Student: What surface does this minibinder cover on its target, a polyketide cyclase/dehydrase from Lactobacillaceae?

Target: MDKKLFTNIVMVNAGADEVKRILSNPQRMLQWIPEITTVDQGDNGFIVKRNGAALNQSELIQVETSDNEITYISTEGRLEYRLAFSLRTENEQTVIQEDLYLPDDADRHLPVTLLAPIAKHAFHTNLINLAAVVEMLTSEKG

Starting binder: GLEEELEEVKRSYLKTAKIKLGAFDKANAALGGTNREVLRLRNEVIAFFVDFLERKLDLERRIREAQ

The predicted pose of the binder on its target:
Amino acid sequence: MDKKLFTNIVMVNAGADEVKRILSNPQRMLQWIPEITTVDQGDNGFIVKRNGAALNQSELIQVETSDNEITYISTEGRLEYRLAFSLRTENEQTVIQEDLYLPDDADRHLPVTLLAPIAKHAFHTNLINLAAVVEMLTSEKG
Amino acid sequence: GLEEELEEVKRSYLKTAKIKLGAFDKANAALGGTNREVLRLRNEVIAFFVDFLERKLDLERRIREAQ
């Protein structure tokens, strides 16, 4: 059973449908995650590669979607996880809640509770970038 | 031996990791999360964890091969 490691929240001045459209396409991560160098579509998902100091220099991302949630499922990297984006509308804006879940046995190989503040910070800075990208893309359409 | 070396690497790693995380936490609280120094310290911690994992896995492999 997966355990939640952290939650991050951001407000986006854009509609939830636009946020969902961007998140549902993992190739868009190249626009909001600076350390990603490639996103290649493979047979079972997207192969994501990073340069520099990264725990997951390579990983496989699968995407699951529902009405108001997009989930990235990461495997084949040093740290396997699920990253759930929950969307709701408030005052004509979208609130994105980002929850990261780890498998129960993640501590066997990595000190994940020690890493939590670092991971929370890294995912939060990327989430801020996502908000900016979505707002920019929505502005260009409008 | 190799097993003693592995335990020393783990012990040294925990001590150093706590120092580096403390520096990151202090900078993040004082300067704000998007500050360049905070980002540098974050990358230093990540690089340290990657290095530790590689050393740990190498020693564990060598212990198995010495059986």
């Amino acid at each position: 059973m997966d355990k939640k490691l952290f939650t991050n929240i951001v407000m986006v001045n854009a509609g939830a449908d636009e946020v969902k459209r961007i998140l549902s396409n993992p190739q868009r991560m190249l626009q909001w995650i600076p350390e990603i160098t490639t996103v290649d579509q493979g047979d079972n998902g997207f192969i994501v590669k990073r340069n520099g100091a990264a725990l997951n220099q390579s990983e496989l991302i699968q995407v699951e979607t529902s009405d108001n949630e997009i989930t990235y499922i990461s495997t084949e990297g040093r740290l396997e996880y699920r990253l759930a984006f929950s969307l709701r509308t408030e005052n004509e804006q979208t609130v994105i809640q980002e929850d990261l879940y780890l498998p129960d046995d993640a501590d066997r190989h990595l000190p994940v509770t020690l890493l939590a503040p670092i991971a929370k910070h890294a995912f939060h800075t990327n989430l801020i970038n996502l908000a900016a990208v979505v707002e920019m893309l929505t502005s260009e359409k409008g | 031996g190799l097993e003693e070396e592995l335990e020393e690497v783990k012990r040294s790693y925990l001590k150093t990791a706590k120092i580096k995380l403390g520096a990151f936490d202090k900078a993040n609280a004082a300067l704000g999360g998007t500050n360049r120094e905070v980002l540098r310290l974050r990358n230093e911690v990540i690089a340290f964890f990657v290095d530790f994992l590689e050393r740990k896995l190498d020693l564990e492999r060598r212990i198995r091969e010495a059986q």

Tutor: Its two helices lie across a helical stretch of the target and neighboring loops. Every structure and outcome here comes from computation, not measurement. Each mutant is compared with the baseline, the best binder so far.

Student: What does N28H do in the binder's first helix?

Tutor: Predicted affinity is lower, so Asn28 stays. Either side chain only grazes target His121, but binder Arg42 loses its hydrogen bond to target Thr125, which may explain the cost.

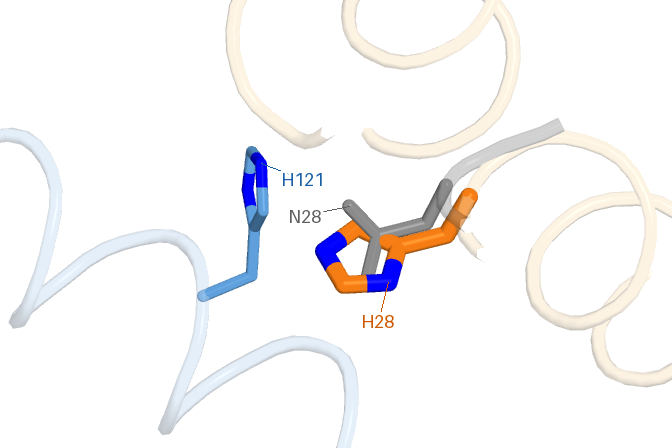
N28H beside target His121, with the old side chain gray, the new orange and the target blue. These views use one predicted model apiece and draw its polar contacts as dashes; the text goes by what most predictions agree on, which may be fewer bonds.

Student: And R42F+K56L, in the second helix?

Tutor: The modelled interface deteriorates sharply, and both are dropped. Phe42 still rests against target Ile118, His121 and Ala122, but cannot make arginine's hydrogen bonds to His121 and Thr125. The backbone bond from binder Gly33 to target His121 also goes. New contacts, including Leu56 against target Leu110, apparently cannot compensate, though neither mutation is tested alone.

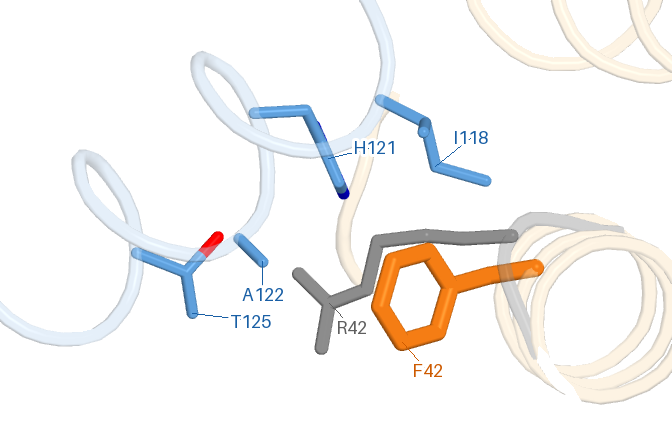
R42F with target Ile118, His121, Ala122 and Thr125.

Student: What about L21M+R42Y?

Tutor: It is far inferior by the score, so the baseline stands. The mutations replace first-helix Leu21, which meets target Leu114 and Ile118, and the hydrogen-bonding Arg42. The mutant cannot be placed reliably, leaving its contacts unknown.

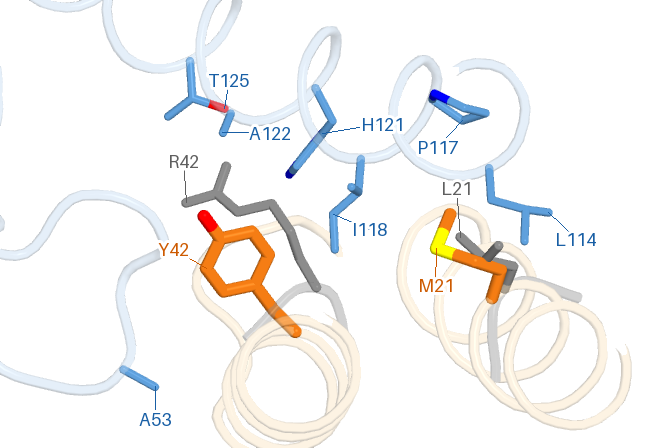
L21M+R42Y with target residues including Leu114, Ile118, His121 and Thr125.

Student: How does L21F+V50R fare?

Tutor: It is predicted to diminish binding greatly and is discarded. Again the binding geometry is uncertain. Second-helix Val50 normally sits against target Leu55, so a long, charged replacement could fit poorly, as could extra bulk at binder position 21.

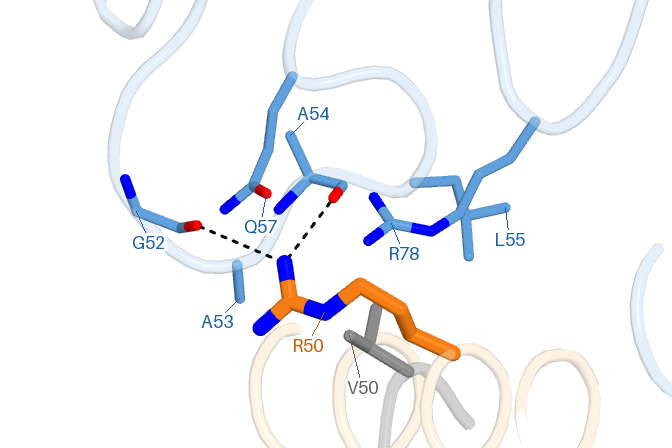
V50R with target residues including Ala54, Leu55 and Arg78.

Student: And L21V alone?

Tutor: Predicted affinity is higher, making this the baseline. Val21 keeps target Leu114, while both it and binder Arg42 lose contact with target Ile118. A smaller hydrophobic residue may fit more comfortably, but the contacts alone don't explain the gain.

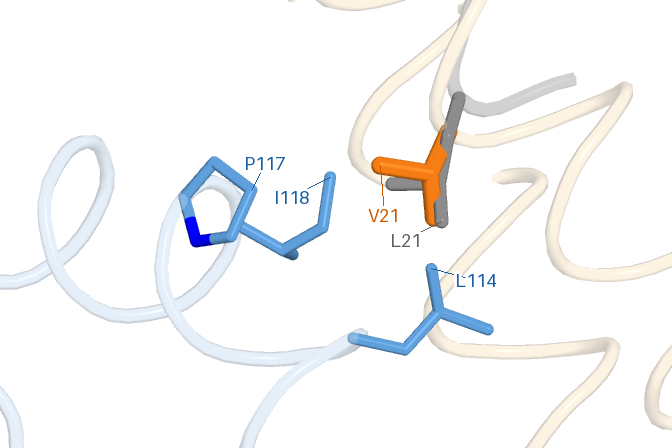
L21V with target Leu114, Pro117 and Ile118.

Student: What comes of L39D+F49L, in the second helix?

Tutor: Predicted binding is about unchanged, and neither is kept. Position 39 remains at the fringe, near target His121. Leu49 retains target Leu115 but gives up the ring's contacts with Pro111 and Leu114, suggesting that the ring is dispensable.

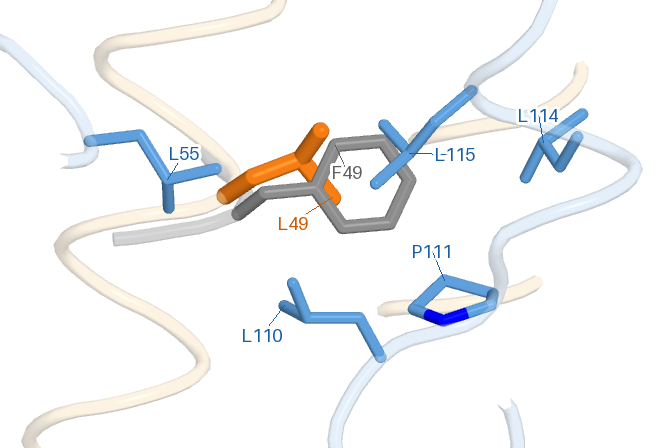
F49L with target residues including Pro111, Leu114 and Leu115.

Student: What about K18I+F52L, one in each helix?

Tutor: The predicted effect is negative, so both are left behind. Ile18 lies against target Leu114, as lysine does, and Leu52 loses a glancing contact with target Pro111. These small differences offer no clear cause.

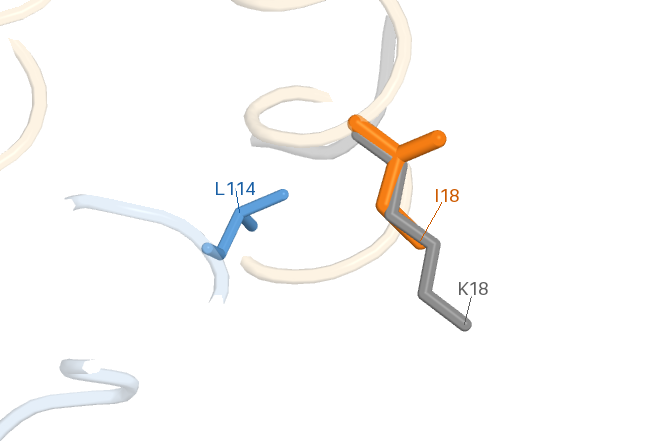
K18I beside target Leu114.

Student: Does A29G change anything?

Tutor: The score is essentially level, and Ala29 stays. Neither residue at this first-helix position makes lasting contact with the target.

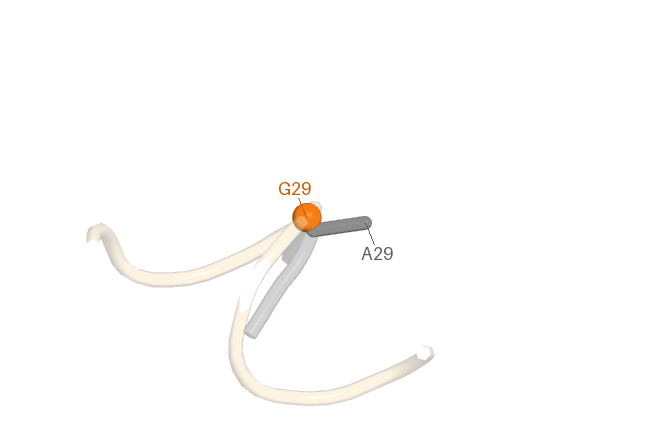
A29G, with no target residue near enough to draw.

Student: And L53R, in the second helix?

Tutor: Predicted affinity is much lower, so Leu53 remains. Both side chains lie against target Arg78 and Leu110, but arginine brings its positive charge close to Arg78, probably causing repulsion. Binder Val21 also loses target Leu114, and added packing elsewhere does not rescue the mutant.

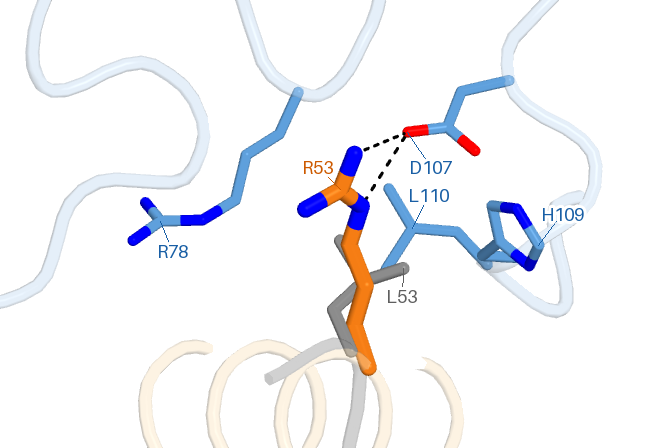
L53R with target Arg78, Asp107, His109 and Leu110.

Student: How about D25L+L39I?

Tutor: The modelled interface improves, and both join Val21 in the baseline. On the first helix, Asp25 scarcely reaches target Pro117, whereas leucine settles against its nonpolar ring. Position 39 still only brushes target His121. The new packing is a plausible cause, although the mutations' effects aren't separated.

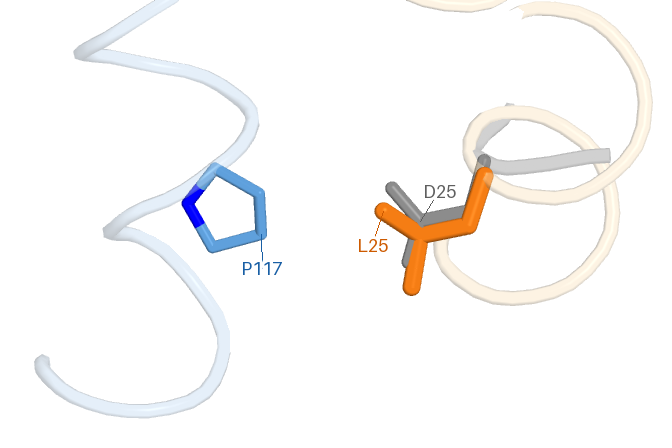
D25L beside target Pro117.

Student: What happens with F49T+L57D, in the second helix?

Tutor: This pair is predicted to boost binding and is carried forward. Thr49 only skims the target, giving up phenylalanine's hydrophobic packing. Where Leu57 has no stable partner, Asp57 forms a salt bridge with target Arg78, replacing the one from binder Glu54. Binder Lys56 also gains a hydrogen bond to target His109. These polar contacts may suit the site better, but the credit belongs to the pair.

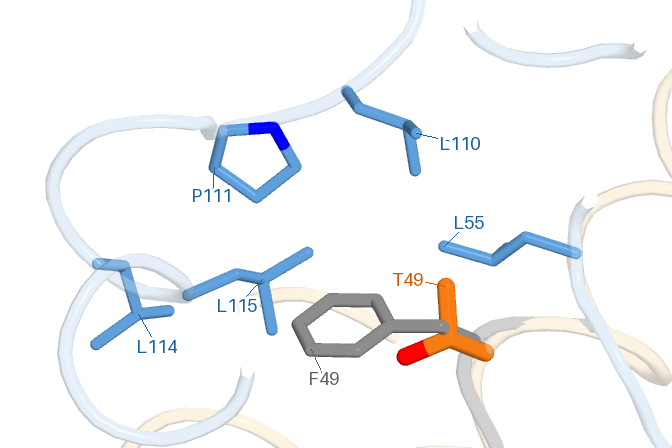
F49T with target residues including Leu55, Leu110 and Leu115.

Student: And A29G on this baseline?

Tutor: The predicted effect is again about neutral, so alanine is retained. The position still has no consistent target partner.

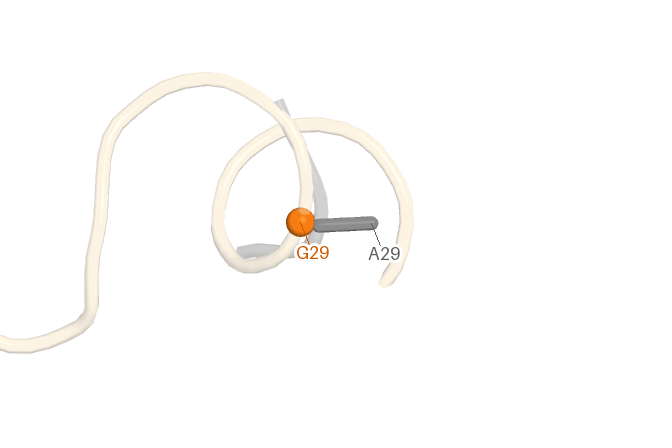
A29G, with no target residue within drawing range.

Student: What does F24L do in the first helix?

Tutor: The mutant is markedly inferior by the score and is set aside. Phe24 spans target Pro117, Ile118 and His121, while leucine reaches only Ile118. Binder Lys56 also loses its bond to target His109. The broad aromatic ring seems to cover this helical surface in a way leucine cannot.

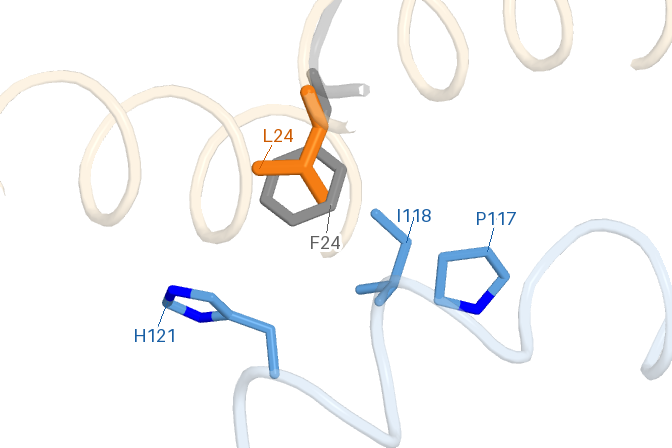
F24L with target Pro117, Ile118 and His121.

Student: And D57Y?

Tutor: Predicted affinity holds roughly steady, and Asp57 stays. Tyrosine gives up the salt bridge to target Arg78, and the bond to target His109 disappears. However, binder Glu54 resumes its bridge to Arg78 and binder Phe52 meets target Leu110, which may balance the losses.

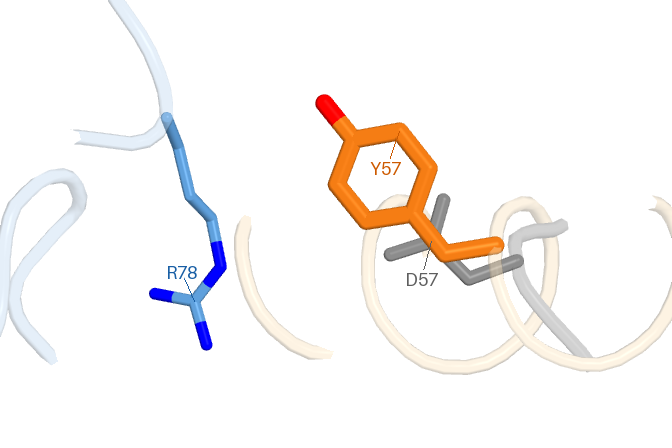
D57Y beside target Arg78.

Student: What about K18V+L25Q?

Tutor: It roughly ties by the score, leaving the baseline in place. Val18 maintains contact with target Leu114, and Gln25 with target Pro117. Packing on that proline apparently doesn't require a strictly hydrophobic residue.

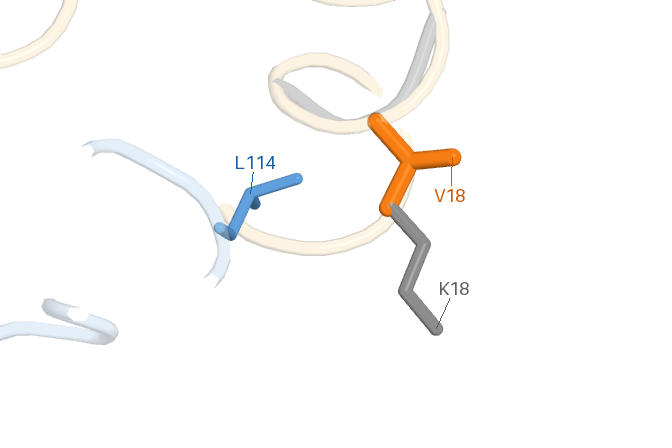
K18V beside target Leu114.

Student: And V50A?

Tutor: The modelled interface is about as good, so Val50 is kept. Alanine trades target Ala54 and Leu55 for Ala53. Meanwhile binder Thr49 meets target Leu55 and binder Phe52 meets target Leu110, perhaps compensating for the smaller side chain.

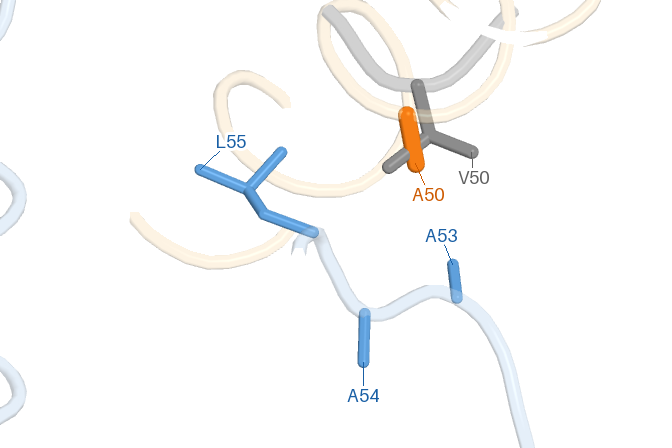
V50A with target Ala53, Ala54 and Leu55.

Student: Which design is best overall?

Tutor: The one carrying L21V+D25L+L39I+F49T+L57D. It is far superior to the start by the score, and its interface is predicted with confidence.

Final binder: GLEEELEEVKRSYLKTAKIKVGAFLKANAALGGTNREVIRLRNEVIAFTVDFLERKDDLERRIREAQ

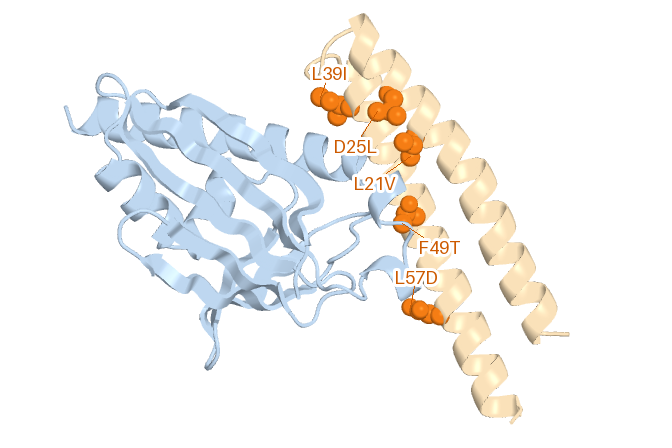
The final complex, with the target pale blue, the binder pale orange and side chains that differ from the start as orange spheres.

Student: So what does this target want from a binder?

Tutor: Along the target's helix, the predictions favor an aromatic Phe24 over Pro117, Ile118 and His121, and Arg42 hydrogen-bonding to His121 and Thr125, though Arg42 is only replaced in double mutants. The binder's Gly33 backbone and Val38 also engage target His121, while Val45 and Ile46 cover target Ile118. A compact valine suits binder position 21, and position 25 appears to suit an uncharged residue that reaches target Pro117.

By the target's loops, the predictions favor nonpolar Leu53 against Arg78 and Leu110, with an acidic partner for Arg78 at binder position 57 or 54. Binder positions 49 and 50 tolerate smaller residues. The changes to avoid, by these predictions, are positive charge at 53, loss of the ring at 24 and, less certainly, an aromatic replacement for Arg42.